Changing a minibinder against a YCII-related protein

A tyrosine near the start of the target chain lies beneath side chains from two of the binder's helices. It belongs to a YCII-related domain-containing protein from an Alphaproteobacteria bacterium, which presents a face of strands bordered by acidic loops to a 72-residue, three-helix binder. All structures and binding effects here are computed predictions, not measurements.

Target: MYVLFGVKTDDIEEANKWLEELLCERSQGRHNEYVGEYYKFGGFSGETVKLCSGTTEDEEGDYPTDEDHPDWALLVFLDDTAEDSARLKALEARPDRFEKLRANRYEDDERDGS

Starting binder: MSEEEKITYREARAILKFILRRFLKGLSKREIRIAIKEVMEILQRRGFSRSLLRDMVQSVMYEVGDEEFERR

Folding the sequences together gives this model.
Amino acid sequence: MYVLFGVKTDDIEEANKWLEELLCERSQGRHNEYVGEYYKFGGFSGETVKLCSGTTEDEEGDYPTDEDHPDWALLVFLDDTAEDSARLKALEARPDRFEKLRANRYEDDERDGS
Amino acid sequence: MSEEEKITYREARAILKFILRRFLKGLSKREIRIAIKEVMEILQRRGFSRSLLRDMVQSVMYEVGDEEFERR
């Protein structure tokens, strides 16, 4: 499933430190031509956590990274997350720093028939 | 009550990855963003919620962009 959190600070470096401390992991600073600069937790497969700006720029100005939540300076996206994920539970345990905005499940894998 | 427009999440994700890799490569960020919105509207009519599609688009853009970074 996908989960989206808003971060209760506008300082991305502070947010990254909050996440590294909370998750007991080091992030990787990454650059991607489609989404810009972000911090990534997790590896080559499975669950990932991404800290990014709530504002994206193009050649004509700024627009919200997520149009449904335009007022957040910083967002955290969880991809490929299980319902019992330790990272998800850790974020849910800190509503003073992270506010859960959205969770989306999908039933796409017919091979998992169980 | 009809499922004539329904496609799977895997199919929708594969379509988006194909479009981004094949048809949108080399376009400006603005042109890509506009094209992606049009794809999302088509997929919404095929049975996906807008919020799920936003999450899927974000996931695909990170994945495809990271692949290009690692091509070294």

Round 1 makes Y9W and S59Y. In helix 1, Y9 hydrogen-bonds to target Y2 and rests against Y2 and Y106; in helix 3, S59 touches target Y2 and hydrogen-bonds to D79. Relative to the start, the pair weakens the predicted association and is dropped. Both larger rings contact the target, but neither keeps its hydrogen bond, which may explain the loss.

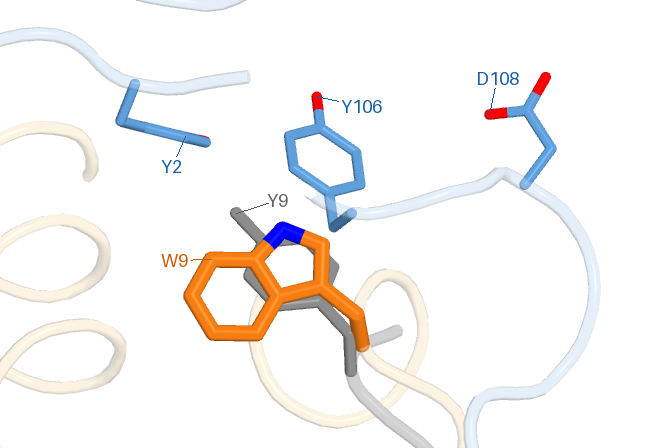
Y9W beside target Y2, Y106 and D108, with the old side chain gray, the new one orange and target residues blue. Dashes in these pictures mark polar contacts in a single prediction; the text follows the consensus of the predictions, so the two can differ.

Round 2 makes F69G, removing a helix 3 ring that grazes target R30 and H31. The change does not alter modelled binding and is not kept. Glycine has no lasting contact, so the ring probably contributes little.

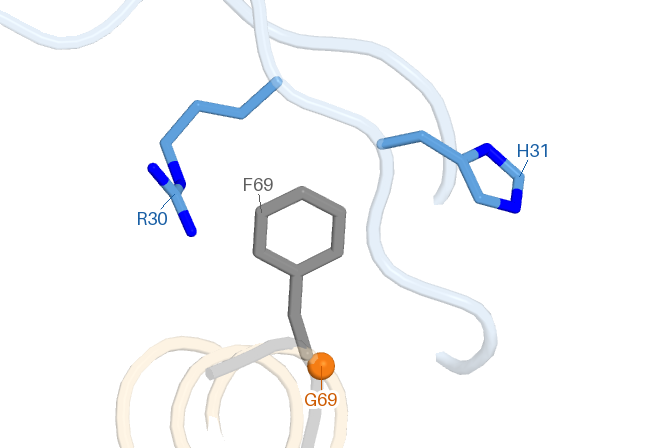
F69G beside target R30 and H31.

Round 3 makes E11G and L20V in helix 1. E11 has no stable partner, while L20 leans on target Y34. The variant is predicted to perform like the start, which stays. Valine loses Y34, but binder L24 now meets it, perhaps compensating.

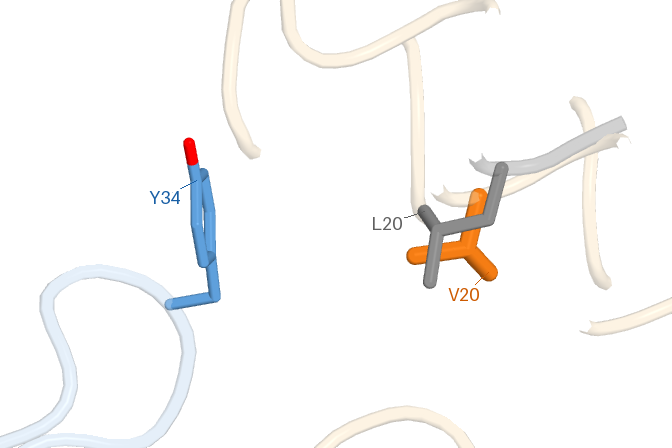
L20V beside target Y34.

Round 4 makes D55S in helix 3. The aspartate touches target Y2, pairs with R102, hydrogen-bonds to N104 and lies near the target's negative D66. Engagement will likely be preserved, and the change is set aside. Serine hydrogen-bonds to both R102 and N104, suggesting that a small polar group suffices without the charge.

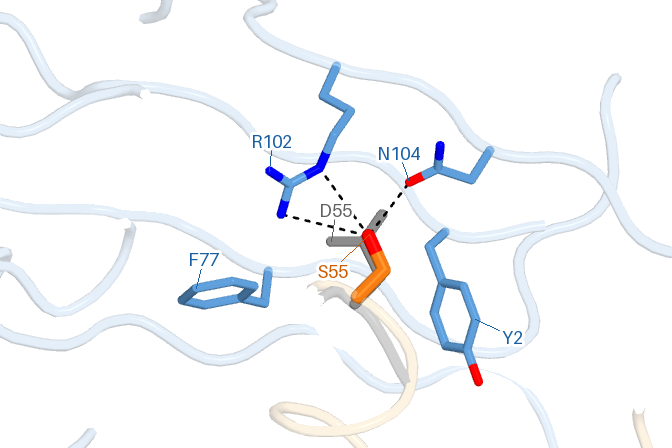
D55S among target Y2, F77, R102 and N104.

Round 5 makes S59N, at the serine contacting target Y2 and D79. The computed association is about the same, so serine stays. Asparagine touches both and retains the D79 hydrogen bond, apparently doing the same job.

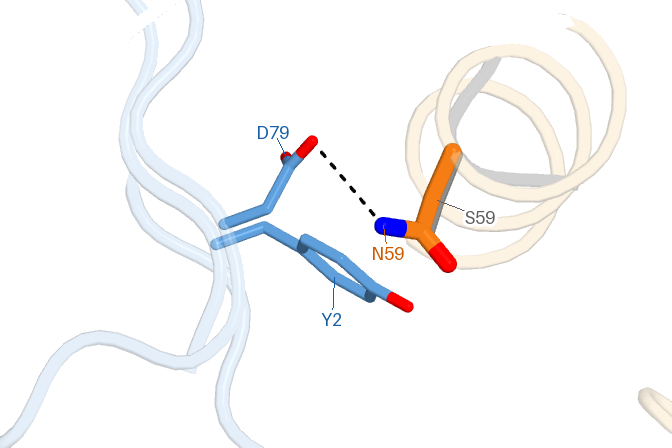
S59N beside target Y2 and D79.

Round 6 makes R10K and M56A. R10 in helix 1 sits near the like charge of target R111, and M56 in helix 3 brushes target Y2. The pair reduces predicted binding and is dropped. Neither replacement holds a contact, and binder L52 slips off target Y2 and N104. Methionine may support that packing, though its effect is not isolated.

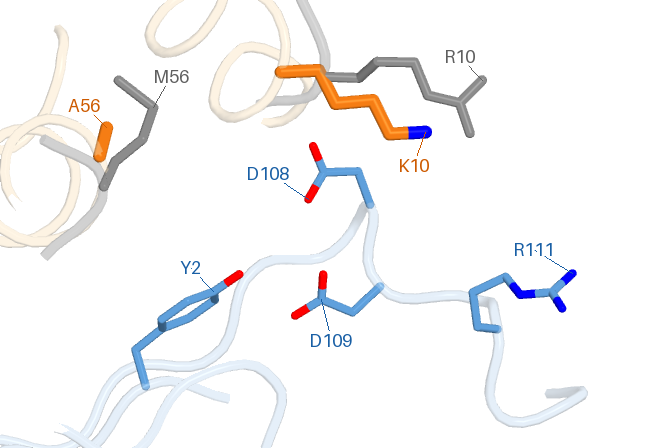
R10K and M56A with target Y2, D108, D109 and R111.

Round 7 makes L52D and Y62M in helix 3. L52 lies against target Y2, N104 and Y106, and Y62 against target V35, Y38 and K50. The variant is predicted to underperform the start by a wide margin and is discarded. Methionine keeps the tyrosine's partners and adds target C52, whereas aspartate retains only Y106. Putting a charge where leucine packs is a plausible cost, as is losing the ring.

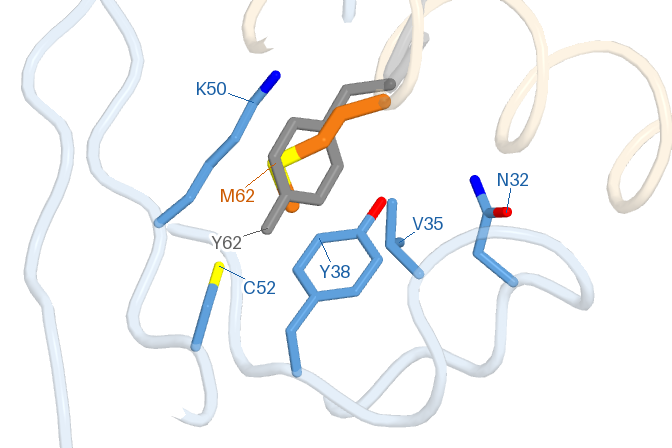
Y62M among target V35, Y38, K50 and C52.

Round 8 makes R10Y and D66W. R10 neighbors target R111, while binder D66 in helix 3 forms salt bridges with target R30 and K40 and hydrogen bonds with N32 and Y38. Engagement will likely be severely impaired, and neither change is kept. No reliable bound arrangement emerges, so blaming the lost aspartate network is only an inference.

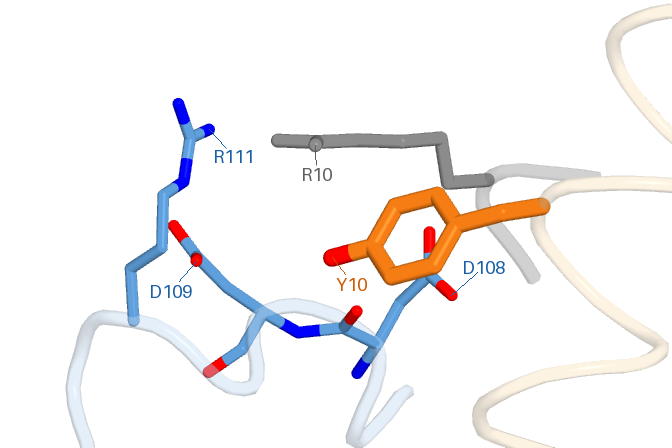
R10Y laid onto the earlier design's pose, near target D108, D109 and R111.

Round 9 makes Y9H and F69E. Y9 contacts target Y2 and Y106, and F69 skims target R30 and H31. The pair strengthens the predicted association, giving a new best design so far. Histidine preserves the tyrosine's packing and Y2 hydrogen bond and, in this model, also bonds to target D108. Glutamate settles against target H31 and N32. Either polar replacement could account for the gain.

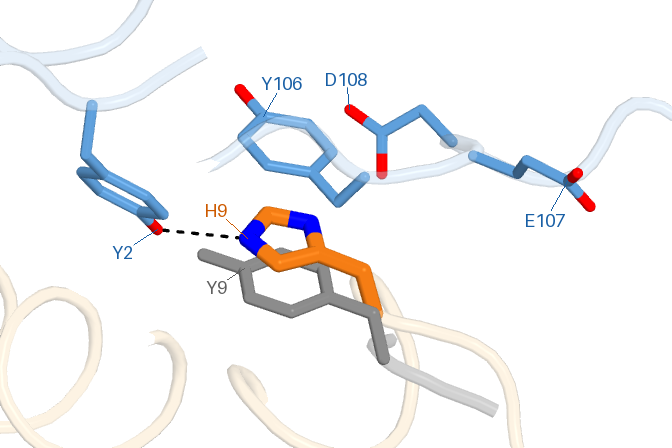
Y9H among target Y2, Y106, E107 and D108.

Round 10 makes Y62F on that design, where the tyrosine rests against target V35, Y38, K50 and C52. The change boosts modelled binding and is carried forward. Phenylalanine keeps those partners, reaches target F77 and makes a backbone hydrogen bond to N32. This largely nonpolar patch probably suits a ring with no hydroxyl to pull away from water.

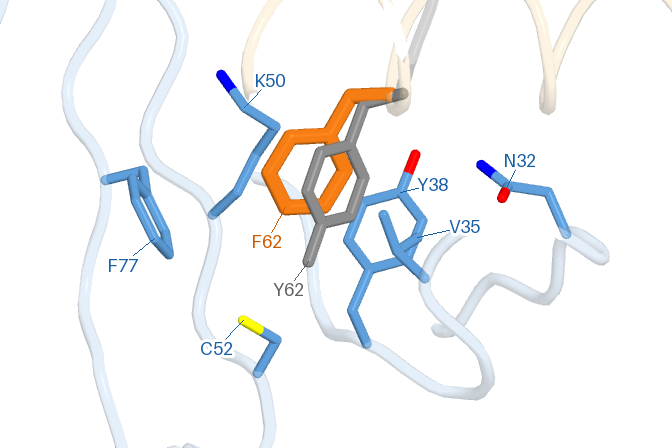
Y62F among target N32, V35, Y38, K50, C52 and F77.

Round 11 makes Q58Y and S59L in helix 3. Q58 touches target F77, and S59 hydrogen-bonds to target D79. The variant is predicted to fall far below the best design so far and is dropped. Tyrosine adds contacts with target T65 and D66, but leucine cannot hydrogen-bond to D79, and binder F62 loses its backbone bond. The added bulk may displace the helix or crowd the carboxylate with a greasy group.

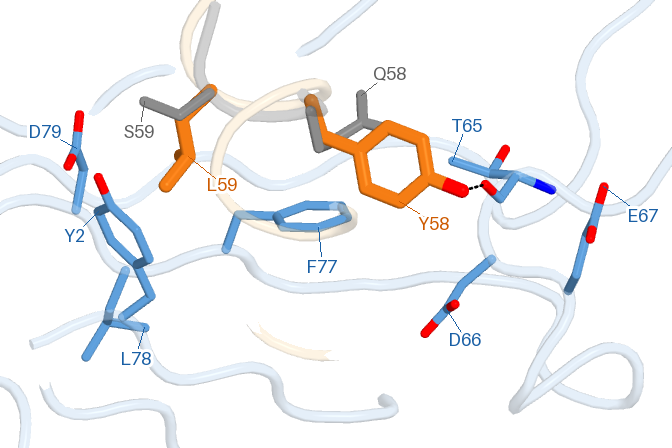
Q58Y and S59L among target Y2, T65, D66, F77 and D79.

Round 12 makes M61I, at a helix 3 methionine lying against target Y34. Engagement will likely be impaired, so methionine stays. Isoleucine gains a backbone bond to target N32 but loses Y34, as do binder L20 and E68. A shorter, branched side chain seems less able to support the packing around that ring.

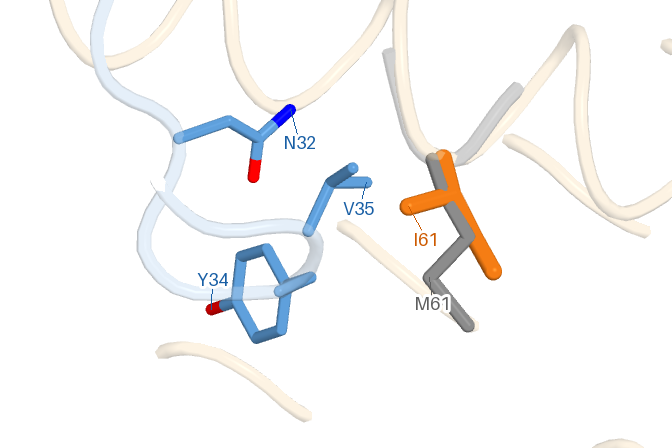
M61I beside target N32, Y34 and V35.

Round 13 makes H9R and E70W. H9 contacts target Y2 and Y106, and E70, late in helix 3, pairs with target R30. The changes weaken the computed association and are dropped. Arginine gains a salt bridge to target D108 and still hydrogen-bonds to Y2 but no longer packs against it, while tryptophan only brushes target F44. Losing either the Y2 packing or the R30 bridge could be responsible.

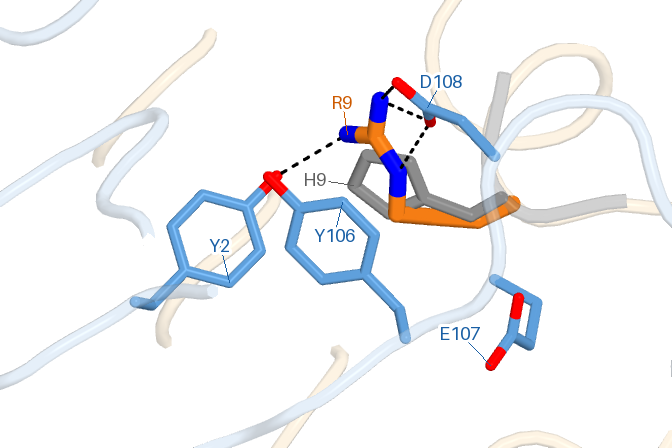
H9R among target Y2, Y106, E107 and D108.

Round 14 makes R33D and D66S. R33 in helix 2 pairs with target D58 and touches Y63; binder D66 holds target R30, N32, Y38 and K40. The pair sharply reduces predicted binding and is discarded. The new aspartate finds no partner, and serine scarcely reaches the old ones. Salt bridges disappear at both positions, so both may contribute.

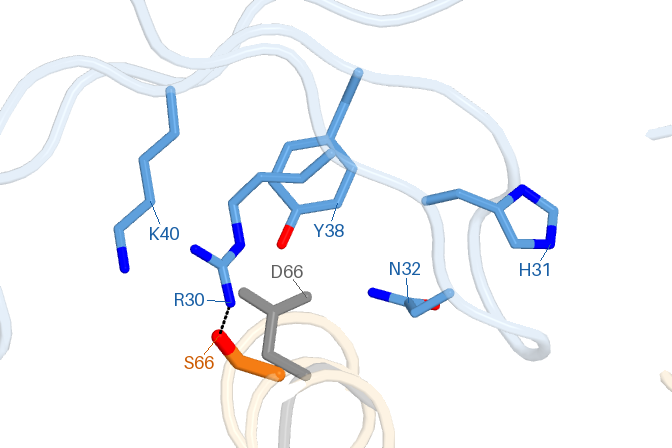
D66S near target R30, N32, Y38 and K40.

Round 15 makes R13A and D66N. R13 in helix 1 hydrogen-bonds to target Y2, and binder D66 bridges target R30 and K40. The variant is expected to underperform greatly and is not kept. Asparagine retains the hydrogen bonds to target N32 and Y38 without the salt bridges, hinting that charge matters. However, alanine touches target Y106 instead of Y2, and binder H9 also loses Y2, so the cause remains open.

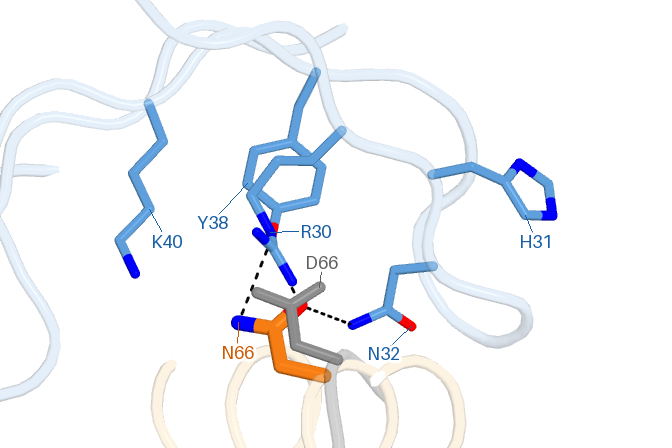
D66N near target R30, N32, Y38 and K40.

Round 16 makes K29Y and D66Q. K29 in helix 2 contacts target E33, D58 and E59, and binder D66 has its usual polar network. Engagement will likely be impaired, and the pair is dropped. Tyrosine shifts to target Y34, T56 and Y63, while glutamine touches target R30 and hydrogen-bonds to K40. These contacts may partly offset the missing charge, since the setback is smaller than with the other D66 replacements.

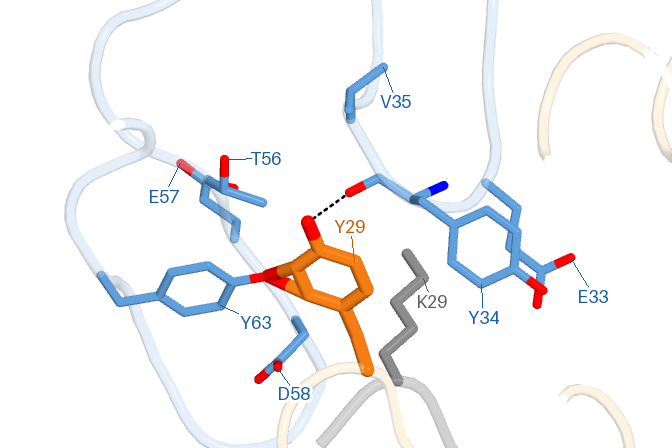
K29Y among target E33, Y34, T56, D58 and Y63.

Round 17 makes M40E, at a helix 2 position with no lasting target contact. The predicted association is essentially unchanged, and methionine stays. Glutamate has no partner either, consistent with a position outside the interface.

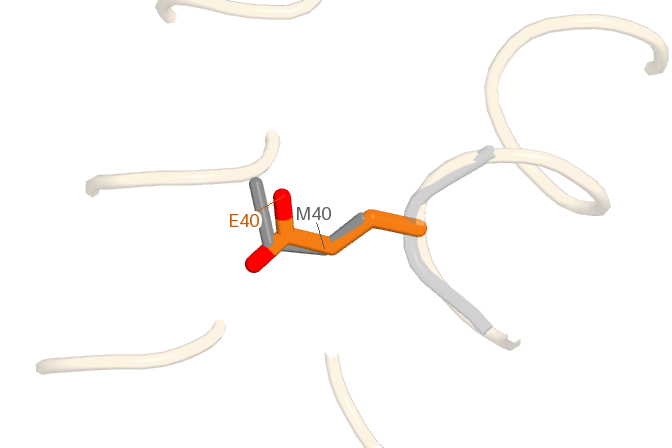
M40E, with no target residue close enough to draw.

Round 18 makes K6D and D55W. K6 lies in a loop with no stable target partner, while D55 contacts target Y2, R102 and N104. The pair greatly reduces modelled binding and is discarded. The new aspartate stays unengaged, and tryptophan trades R102 and N104 for target D79. Binder S51 also loses its backbone bond to N104. Since serine is tolerated at position 55, bulk and lost hydrogen bonds are likelier causes than lost charge.

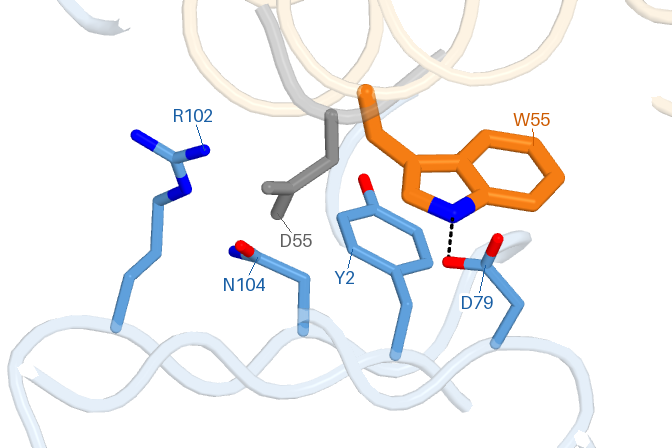
D55W among target Y2, D79, R102 and N104.

The best design overall comes from round 10. It carries Y9H, Y62F and F69E and is predicted to bind far better than the start.

Final binder: MSEEEKITHREARAILKFILRRFLKGLSKREIRIAIKEVMEILQRRGFSRSLLRDMVQSVMFEVGDEEEERR

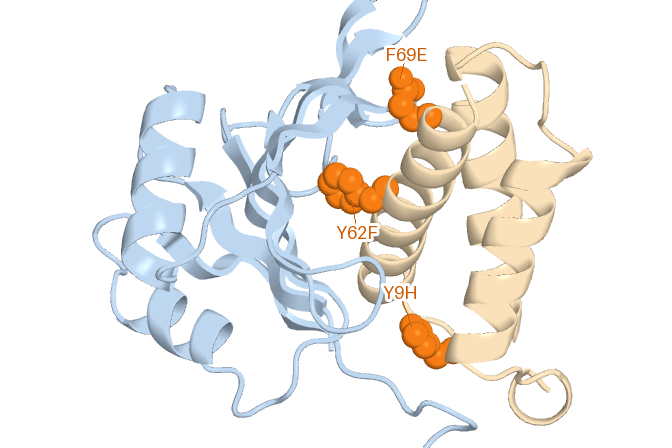
The final complex, with the target pale blue, the binder pale orange and the Y9H, Y62F and F69E side chains as orange spheres.

The predictions favor an interface carried mainly by helix 3. The clearest preferences, from single changes, are phenylalanine over tyrosine at binder position 62, against the target's V35, Y38 and F77 patch, and methionine over isoleucine at 61, beside target Y34. Binder positions 55 and 59 accept compact hydrogen-bonding side chains, facing target R102 and N104 in the first case and D79 in the second.

Paired changes suggest, less directly, keeping the binder's aspartate at 66 for target R30 and K40, and leucine at 52 and histidine at 9 for target Y2 and Y106, with glutamate at 69. Binder R33, K37 and R54 supply positive charges opposite the target's acidic D58, E67 and D68. The predictions disfavor designs that put bulky groups at binder positions 55, 58 or 59, a charge at 52 or a neutral residue at 66, even when new contacts appear elsewhere.